# Antibody Side Chains Against Staphylococcal Sle1

The target is the peptidase C51 domain of the N-acetylmuramoyl-L-alanine amidase Sle1 from Staphylococcus aureus.

Target sequence: ASATTTNRGYNTPVFSHQNLYTWGQCTYHVFNRRAEIGKGISTYWWNANNWDNAAAADGYTIDNRPTVGSIAQTDVGYYGHVMFVERVNNDGSILVSEMNYSAAPGILTYRTVPAYQVNNYRYIH

Starting antibody Fv, numbered sequentially along each chain: VH: EVQLVQSGAEVKKPGSSVKVSCKASGYTVYLPQAHWVRQAPGQGLEWIGEIQPKNGKTKYNQKFKDRATLTVDKSTSTAYMELSSLRSEDTAVYYCARYVSYRGKPPETVWGQGTLVTVSS VL: DIQMTQSPSSVSASVGDRVTITCKASQSIGNELAWYQQKPGKSPKLLIYKEYGRASGVPSRFSDSGSGTDFTLTISSLQPEDFATYFCQQHSEGRLTFGGGTKVEIK

The predicted pose of the binder on its target:
């Protein structure tokens, strides 16, 4: 397992839970992606708009700076939304992967968040 | 460890309003969403609505939409439910409830002790 | 709205009996169901979130089964502290609805 890039002063607890998030939702996707990079998160954080608070309670570092493998989280919408940061570009933009954003649940999509919008999100490391 | 303490019982006349408070303690880092549910004497549980303290967004049971107002004061960790134009059938125990998830454990529901509101002329 | 139909409305039972309570949803709710216990004068107490299992401190004599539309709470061997009213609650659409309750009374 690789923990090297997320140990730059970040607290990153690791959980080994089964994914109990509803299949095809944004939370489901991000849980799996974190597990794939050896930084598994809790399956118990409920709706996406609760994830920053629940992660903070579990001891995660949360800030406004994206890193590869971090979770971009927003409260926009009733239940919020979460995305996985796949890449941080030199111009300050980020590539995110997500489900249940522009496509139906279970459909994985990618989008670039332009640099001026990156600060609209919190990042769970 | 999380506790919800509600304001005391109230006796109200028809046509008036009531505002019930629900103070949360035991959290150090966040205040979760609050649901409001009532139970008339001898009856089941009836959902009134939900408020999300983080963003102030609300969702209401259609039955109460025009009469119920949910608010939150984050500085005091207190949620409020106000019900206007009270009728005798609004006599009930009013509960707040919050979902709690942290420490890598399954979510649990914590309920306040309930607030009896009696509407009589 | 999703209607929750709970049965029976009451049951008379003795200590040691097996008690079965059912709830039926008017449409599929997957596993998005919870069971509560309520004693007179007290607020409801969570027994089970079907998604996650029994809540902390809830004895193993409480179990649940079902998914979709048909759900069952079972008390395998009734104890004196189990005489109470039981409710199911669905949370599928971000809106809560409750079953009508089942009062478990001493025979």
């Amino acid at each position: 397992a690789s923990a090297t890039t997320t140990n730059r002063g970040y607290n990153t607890p690791v959980f080994s839970h089964q994914n109990l998030y509803t299949w095809g939702q944004c939370t489901y996707h991000v849980f799996n992606r974190r597990a794939e990079i050896g930084k598994g998160i809790s399956t118990y954080w409920w709706n996406a708009n609760n994830w920053d608070n629940a992660a903070a309670a579990d001891g995660y570092t949360i800030d406004n700076r994206p890193t590869v493998g971090s979770i971009a989280q927003t409260d926009v919408g009733y239940y919020g939304h979460v995305m996985f940061v796949e890449r941080v570009n030199n111009d300050g933009s980020i590539l995110v992967s997500e489900m249940n954003y522009s496509a139906a649940p279970g459909i994985l999509t990618y989008r670039t968040v332009p640099a001026y919008q990156v600060n609209n999100y919190r990042y769970i490391h | 460890e999380v506790q919800l303490v509600q304001s005391g019982a109230e006796v109200k006349k028809p046509g008036s309003s009531v505002k019930v408070s629900c103070k949360a303690s035991g959290y150090t880092v966040y205040l979760p969403q609050a649901h409001w549910v009532r139970q008339a004497p001898g009856q089941g549980l009836e959902w009134i609505g939900e408020i999300q303290p983080k963003n102030g967004k609300t969702k209401y049971n259609q039955k109460f939409k025009d009469r119920a107002t949910l608010t939150v004061d984050k500085s005091t960790s207190t949620a409020y439910m106000e019900l206007s134009s009270l009728r005798s059938e609004d006599t009930a125990v009013y509960y707040c409830a919050r979902y709690v998830s942290y420490r890598g454990k399954p979510p649990e529901t914590v309920w306040g002790q309930g607030t009896l509101v009696t509407v009589s002329s | 709205d999703i209607q929750m139909t709970q049965s029976p409305s009451s049951v008379s039972a003795s200590v040691g009996d097996r008690v079965t309570i059912t709830c039926k949803a008017s449409q599929s709710i997957g596993n998005e169901l919870a069971w509560y216990q309520q004693k007179p004068g007290k607020s409801p107490k969570l027994l089970i979130y079907k998604e996650y299992g029994r809540a902390s401190g809830v004895p193993s004599r409480f179990s649940d089964s079902g998914s979709g539309t048909d759900f069952t709470l079972t008390i395998s061997s009734l104890q004196p502290e189990d005489f109470a009213t039981y409710f199911c609650q669905q949370h599928s659409e971000g809106r809560l609805t409750f079953g009508g309750g089942t009062k478990v009374e001493i025979k």

Every structure and binding effect described here is a computed prediction rather than a measurement.

## The Tyr78 loop and the interface rim

Problem: True or false: changing heavy-chain glutamine 52 to asparagine, in CDR-H2, strengthens binding.

Solution: False; predicted binding gets weaker. Glutamine hydrogen-bonds to target Asn49 and the backbone of target Tyr78, and also leans against that tyrosine. Asparagine carries the same amide on a shorter stem and may not reach, though this variant cannot be placed reliably. The starting design remains the running best.

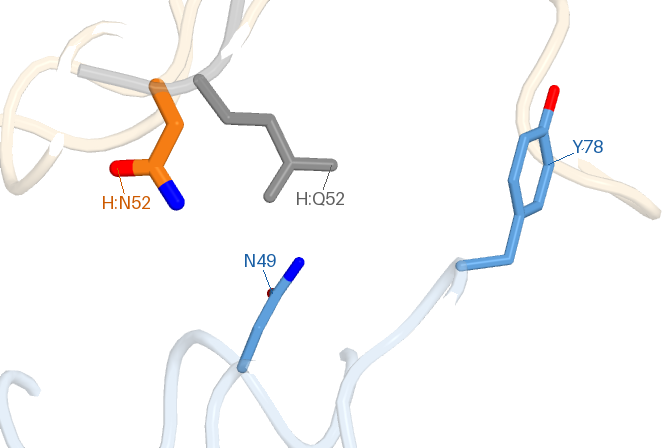
Heavy-chain glutamine 52 to asparagine, with the old side chain gray, the new one orange, and target Asn49 and Tyr78 blue. Dashes in these pictures mark polar contacts in a single prediction; the text follows the consensus of the predictions, so the two can differ.

Problem: Tell me whether changing heavy-chain lysine 59 to phenylalanine in CDR-H2, together with heavy-chain glycine 104 to tryptophan in CDR-H3, affects binding.

Solution: It seems to: modelled binding weakens, and both changes are dropped. Lysine lies against target Tyr78 and hydrogen-bonds to target Tyr79, a bond phenylalanine cannot supply. Glycine only grazes the target. Without a dependable pose, or either change tested alone, we cannot assign blame.

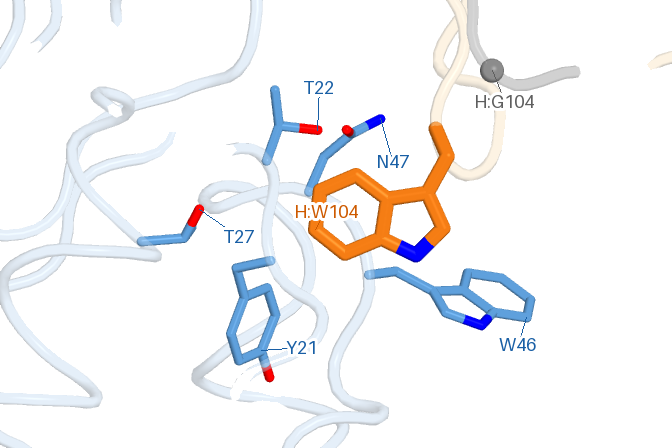
Heavy-chain glycine 104 to tryptophan, with the old binder laid onto the new pose near target Tyr21, Thr22 and Trp46.

Problem: So if I change heavy-chain proline 32 to leucine in CDR-H1 and light-chain glutamate 32 to lysine in CDR-L1, does binding go down?

Solution: No, it is predicted to go up, and both changes enter the running best. Proline has no lasting contact, whereas leucine rests against target Asn50. The light-chain residue skims target Thr22 with either charge. The new packing is a tempting explanation, but the gain belongs to the pair.

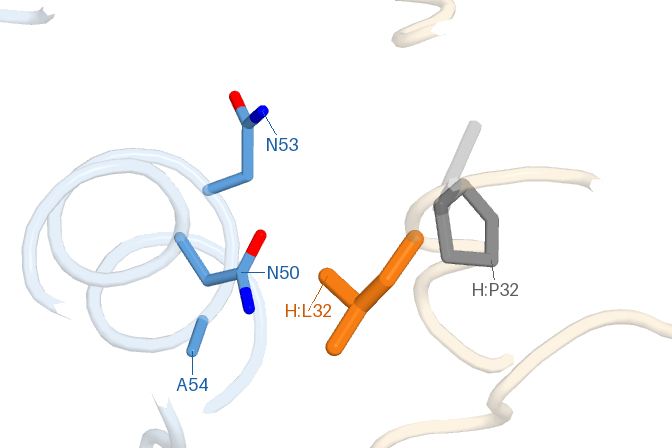
Heavy-chain proline 32 to leucine, beside target Asn50, Asn53 and Ala54.

## Trp46 and the Asn53 helix

Problem: Should heavy-chain tyrosine 99 to threonine, in CDR-H3, be considered a downgrade from the running best?

Solution: No, the prediction is essentially a lateral move. Both side chains sit against target Trp46, suggesting that this contact does not require an aromatic partner. Tyrosine stays.

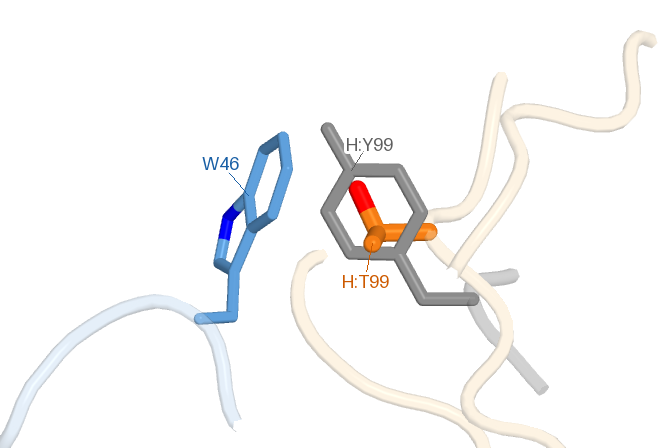
Heavy-chain tyrosine 99 to threonine, beside target Trp46.

Problem: If we change heavy-chain tyrosine 30 to leucine, in CDR-H1, would you call the result a stronger or weaker binder?

Solution: Neither; computed binding is comparable. Tyrosine hydrogen-bonds to target Asn53 and covers target Asn53 and Ala57. Leucine gives up the bond and touches target Asn53 and Ala54, apparently an even trade. The change is not kept.

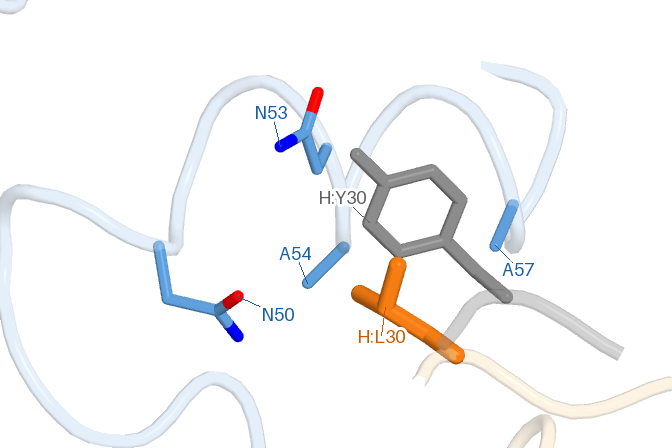
Heavy-chain tyrosine 30 to leucine, with target Asn53, Ala54 and Ala57.

Problem: True or false: changing heavy-chain tyrosine 30 to isoleucine strengthens binding.

Solution: True, predicted binding improves slightly, and isoleucine is carried forward. Of tyrosine's contacts it retains only the packing against target Asn53, while heavy-chain Glu50 gains packing against target Tyr78. That gain also appears with leucine, so the contacts do not explain the difference. Perhaps isoleucine's branching near the backbone suits this position.

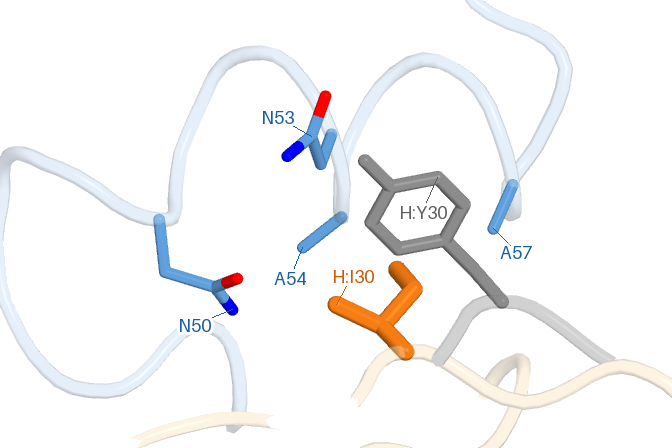
Heavy-chain tyrosine 30 to isoleucine, with target Asn53, Ala54 and Ala57.

## Between Tyr78 and Trp46, and the periphery

Problem: Tell me whether changing heavy-chain glutamine 52 to asparagine, along with light-chain glutamate 51 to arginine in CDR-L2, affects binding.

Solution: It seems to: predicted binding weakens, and neither change is kept. Arginine hydrogen-bonds to target Thr22, where glutamate merely brushes target Leu20. Asparagine, however, loses glutamine's hold on target Asn49 and Tyr78, and heavy-chain Glu50 also lets go of that tyrosine. Since asparagine is unfavorable alone, it is the likelier cause.

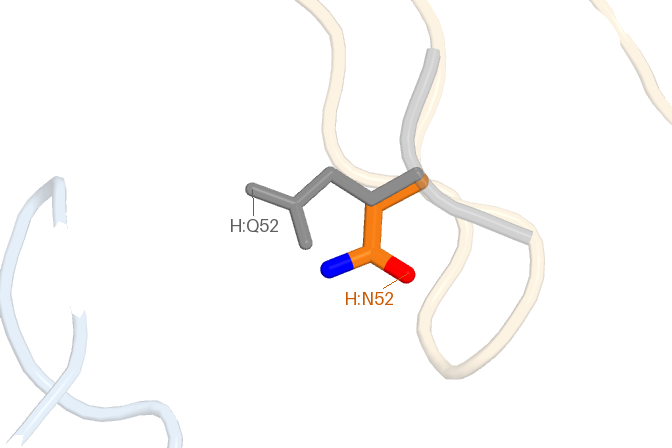
Heavy-chain glutamine 52 to asparagine, with the old binder laid onto the new pose and no target residue close enough to draw.

Problem: So if I change heavy-chain glutamine 52 to methionine, does binding go down?

Solution: No, it goes up in the model, giving a new running best. Methionine forfeits glutamine's hydrogen bonds but lies against target Tyr78 and Tyr79. A long, flexible, nonpolar side chain plausibly suits those rings. Nearby, new hydrogen bonds join heavy-chain Gln33 to target Asn47, and heavy-chain Asn55 to the backbone of target Tyr78.

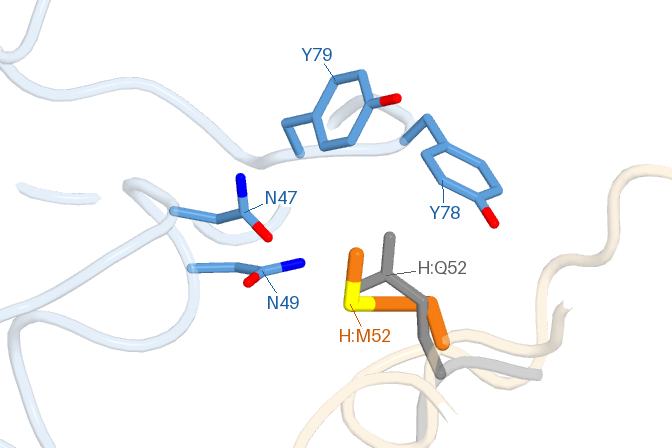
Heavy-chain glutamine 52 to methionine, among target Asn47, Asn49, Tyr78 and Tyr79.

Problem: We would like to know whether heavy-chain glutamine 33 to glutamate, in CDR-H1, counts as a downgrade.

Solution: No, it is computed to be a sideways step. Glutamine hydrogen-bonds to target Trp46 and Asn47. Glutamate, similar in shape but charged, keeps the tryptophan bond and adds packing there, while losing the asparagine bond. Heavy-chain Ser101 also loses its bond to target Asn50. Glutamine stays.

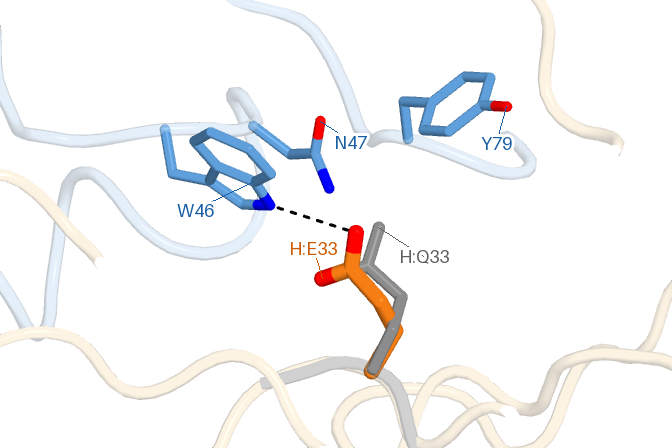
Heavy-chain glutamine 33 to glutamate, with target Trp46, Asn47 and Tyr79.

Problem: If we change heavy-chain threonine 109 to isoleucine, in CDR-H3, is the binder stronger or weaker?

Solution: Neither; expected binding is much as before, and threonine remains. Neither residue makes sustained contact with the target. Contacts shift elsewhere, including a new salt bridge from heavy-chain Arg103 to target Asp58 and a lost bond from heavy-chain Ser101 to target Asn50, with no evident net benefit.

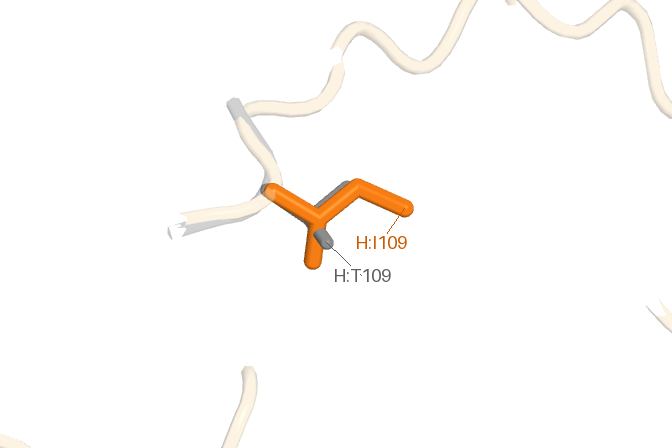
Heavy-chain threonine 109 to isoleucine, with no target residue near enough to show.

Problem: True or false: changing heavy-chain methionine 52 to asparagine strengthens binding.

Solution: False; predicted binding gets far weaker, so methionine stays. Its packing against target Tyr78 and Tyr79 disappears, and asparagine scarcely reaches target Asn49 and Asp75. Heavy-chain Leu32 and Gln33 also lose hold of target Trp46. Asparagine now compares poorly with both glutamine and methionine, which suggests that this position needs length.

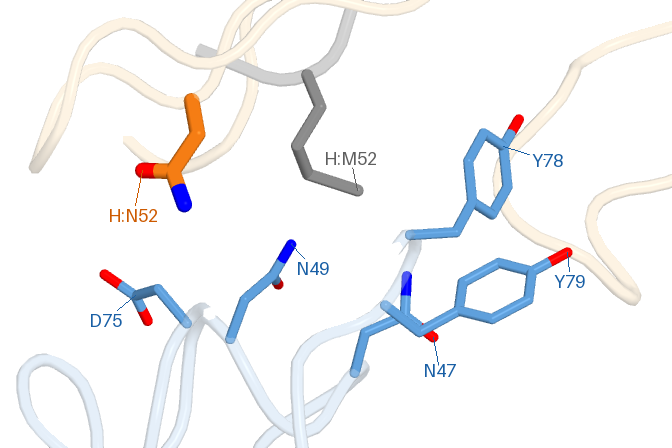
Heavy-chain methionine 52 to asparagine, with target Asn49, Asp75, Tyr78 and Tyr79.

## CDR-H1 and the light-chain edge

Problem: Tell me whether changing heavy-chain glutamine 33 to glutamate and light-chain lysine 32 to glutamate affects binding.

Solution: It doesn't appear to in the prediction, and the pair is set aside. Heavy-chain Glu33 preserves the hydrogen bonds to target Trp46 and Asn47 and adds packing against the tryptophan. Light-chain Lys32 by now bonds to and rests against target Thr22, which glutamate only skims. Either those lysine contacts matter little or gains elsewhere offset their loss.

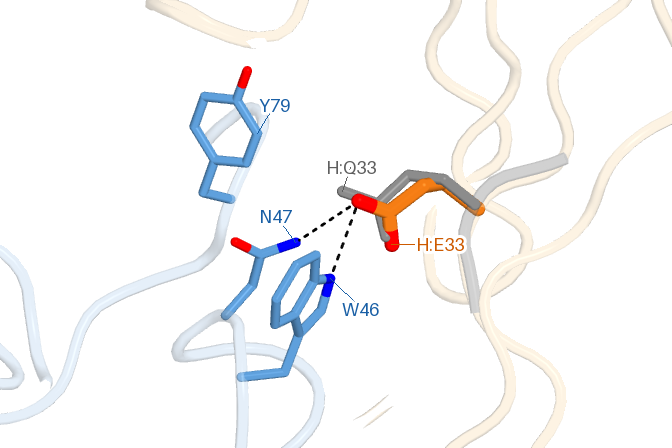
Heavy-chain glutamine 33 to glutamate, near target Trp46, Asn47 and Tyr79.

Problem: So if I change heavy-chain isoleucine 30 to leucine, does binding go down?

Solution: Yes, modelled binding drops, and isoleucine stays. Leucine touches target Ala54 as well as target Asn53, but heavy-chain Ser101 loses its bond to target Asn50, and light-chain Lys32 its packing against target Thr22. These side chains are isomers, so shape probably matters here more than touching extra residues.

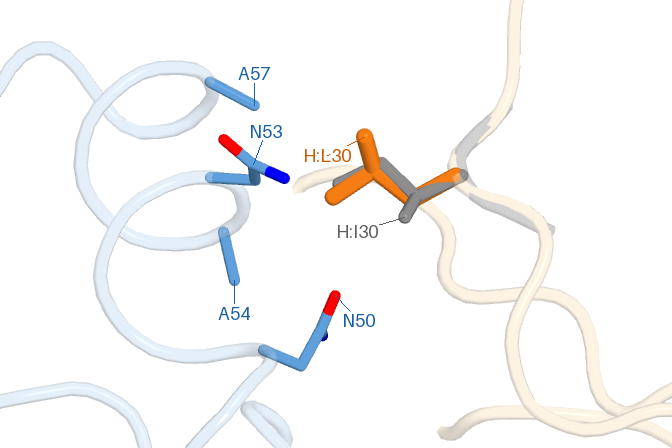
Heavy-chain isoleucine 30 to leucine, with target Asn50, Asn53 and Ala54.

Problem: Should heavy-chain glutamine 33 to glutamate, combined with heavy-chain tyrosine 99 to threonine, be considered a downgrade?

Solution: No, a slight predicted upgrade, and both join the running best. Glutamate loses the bond to target Asn47 but both bonds to and presses against target Trp46, while threonine maintains tyrosine's contact with that ring. Each change alone is about neutral, threonine in an earlier design, so they may complement each other around the tryptophan.

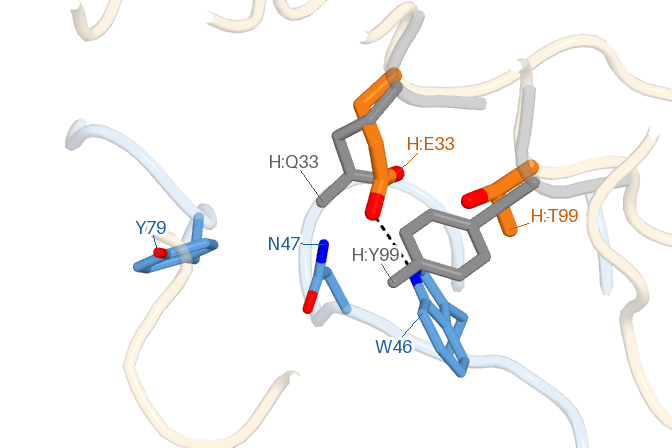
Heavy-chain glutamine 33 to glutamate and tyrosine 99 to threonine, with target Trp46, Asn47 and Tyr79.

Problem: If we change light-chain glutamate 51 to arginine by itself, would you call the result stronger or weaker?

Solution: Neither; computed binding is comparable, and glutamate remains. Glutamate just grazes target Leu20 and Trp46. Arginine lies along target Leu20 and hydrogen-bonds to its backbone and to target Thr22, while heavy-chain Arg103 loses packing against target Ala57. The new bonds may only repay the cost of displacing water.

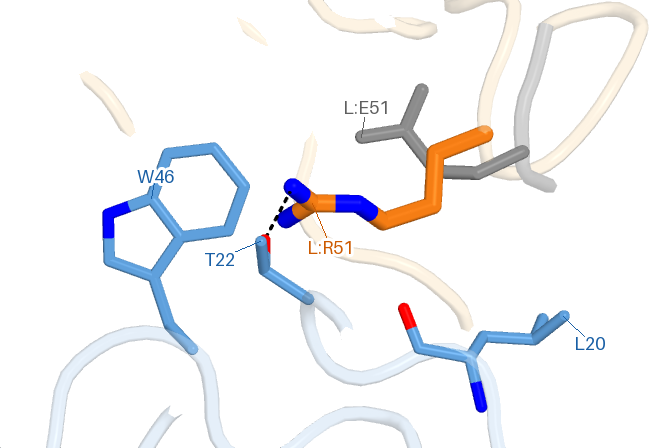
Light-chain glutamate 51 to arginine, with target Leu20, Thr22 and Trp46.

## The target's aspartates and Asn50

Problem: True or false: changing heavy-chain glycine 104 to lysine strengthens binding.

Solution: True, predicted binding improves slightly, and lysine is kept. Glycine makes only glancing contact with target Tyr44 and Asp58. Lysine reaches target Phe15, and its backbone hydrogen-bonds to target Asp58. No salt bridge appears, so its hydrocarbon stem may matter more than its charge.

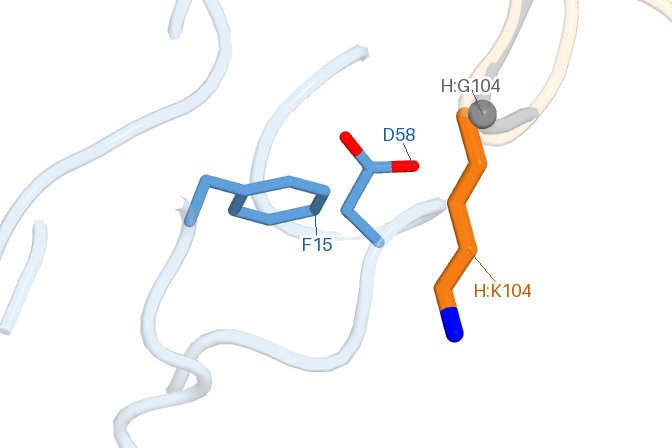
Heavy-chain glycine 104 to lysine, with target Phe15 and Asp58.

Problem: Tell me whether changing heavy-chain lysine 54 to leucine, in CDR-H2, affects binding.

Solution: It seems to: modelled binding weakens greatly, so lysine stays. It forms salt bridges with target Asp52 and Asp75 and hydrogen-bonds to the backbone of target Asn49. Leucine's side chain can do neither, which probably leaves this acidic patch without a partner. The variant's pose is too uncertain to read new contacts from.

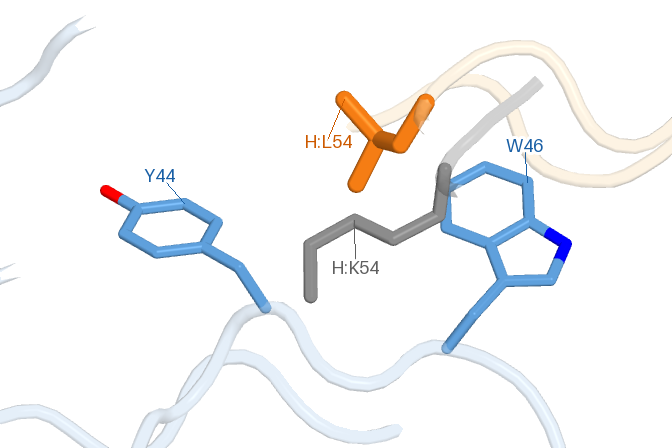
Heavy-chain lysine 54 to leucine, with the old binder laid onto the new pose near target Tyr44 and Trp46.

Problem: So if I change heavy-chain leucine 32 to proline, restoring the original residue, does binding go down?

Solution: No, it is predicted to hold steady, and leucine is retained. Leucine contacts target Trp46 and Asn50, whereas proline keeps only the latter. Meanwhile heavy-chain Glu33 gains a bond to target Asn47. Leucine looks dispensable here, a caution against crediting it alone for the earlier paired gain.

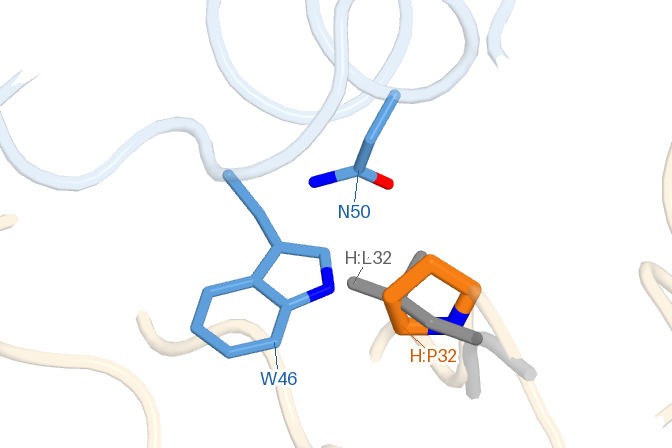
Heavy-chain leucine 32 to proline, beside target Trp46 and Asn50.

## The whole interface

The overall best design carries heavy-chain Ile30, Leu32, Glu33, Met52, Thr99 and Lys104, plus light-chain Lys32. It is predicted to bind far better than the start, with a confidently modelled interface.

Final sequence: VH: EVQLVQSGAEVKKPGSSVKVSCKASGYTVILLEAHWVRQAPGQGLEWIGEIMPKNGKTKYNQKFKDRATLTVDKSTSTAYMELSSLRSEDTAVYYCARTVSYRKKPPETVWGQGTLVTVSS VL: DIQMTQSPSSVSASVGDRVTITCKASQSIGNKLAWYQQKPGKSPKLLIYKEYGRASGVPSRFSDSGSGTDFTLTISSLQPEDFATYFCQQHSEGRLTFGGGTKVEIK

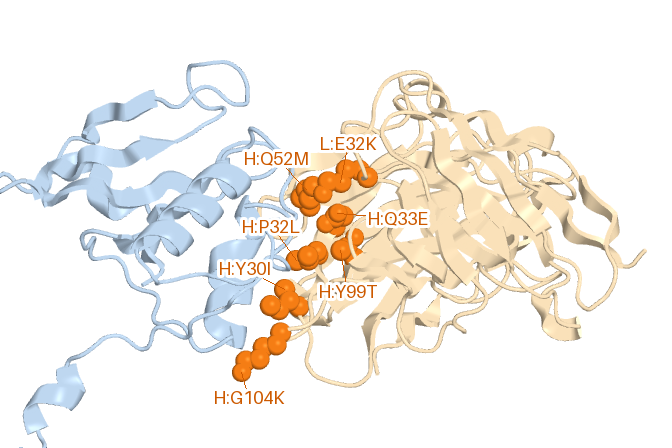
The final complex, with the target pale blue, the binder pale orange, and side chains that differ from the start as orange spheres.

What does this target want from a binder? The predictions favor a positive charge at heavy-chain 54, facing target Asp52 and Asp75, and a long, preferably nonpolar side chain at heavy-chain 52, against target Tyr78 and Tyr79. Heavy-chain Glu50, Asn55, Lys57 and Lys59 surround that same target loop.

They also favor enclosing target Tyr44 and Trp46, an aromatic patch met by heavy-chain Pro106 and Pro107 and light-chain Tyr49 and Tyr52. Small predicted gains come from pairing heavy-chain Glu33 with Thr99 at that tryptophan, from heavy-chain Ile30 against target Asn53, and from heavy-chain Lys104 against target Phe15. Heavy-chain 32 and 109 and light-chain 32 and 51 appear more forgiving.

The predictions argue against asparagine at heavy-chain 52, leucine at heavy-chain 54, leucine in place of heavy-chain Ile30, and the combination of heavy-chain Phe59 and Trp104. They favor preserving reach and charge in CDR-H2 over collecting extra contacts at the edge.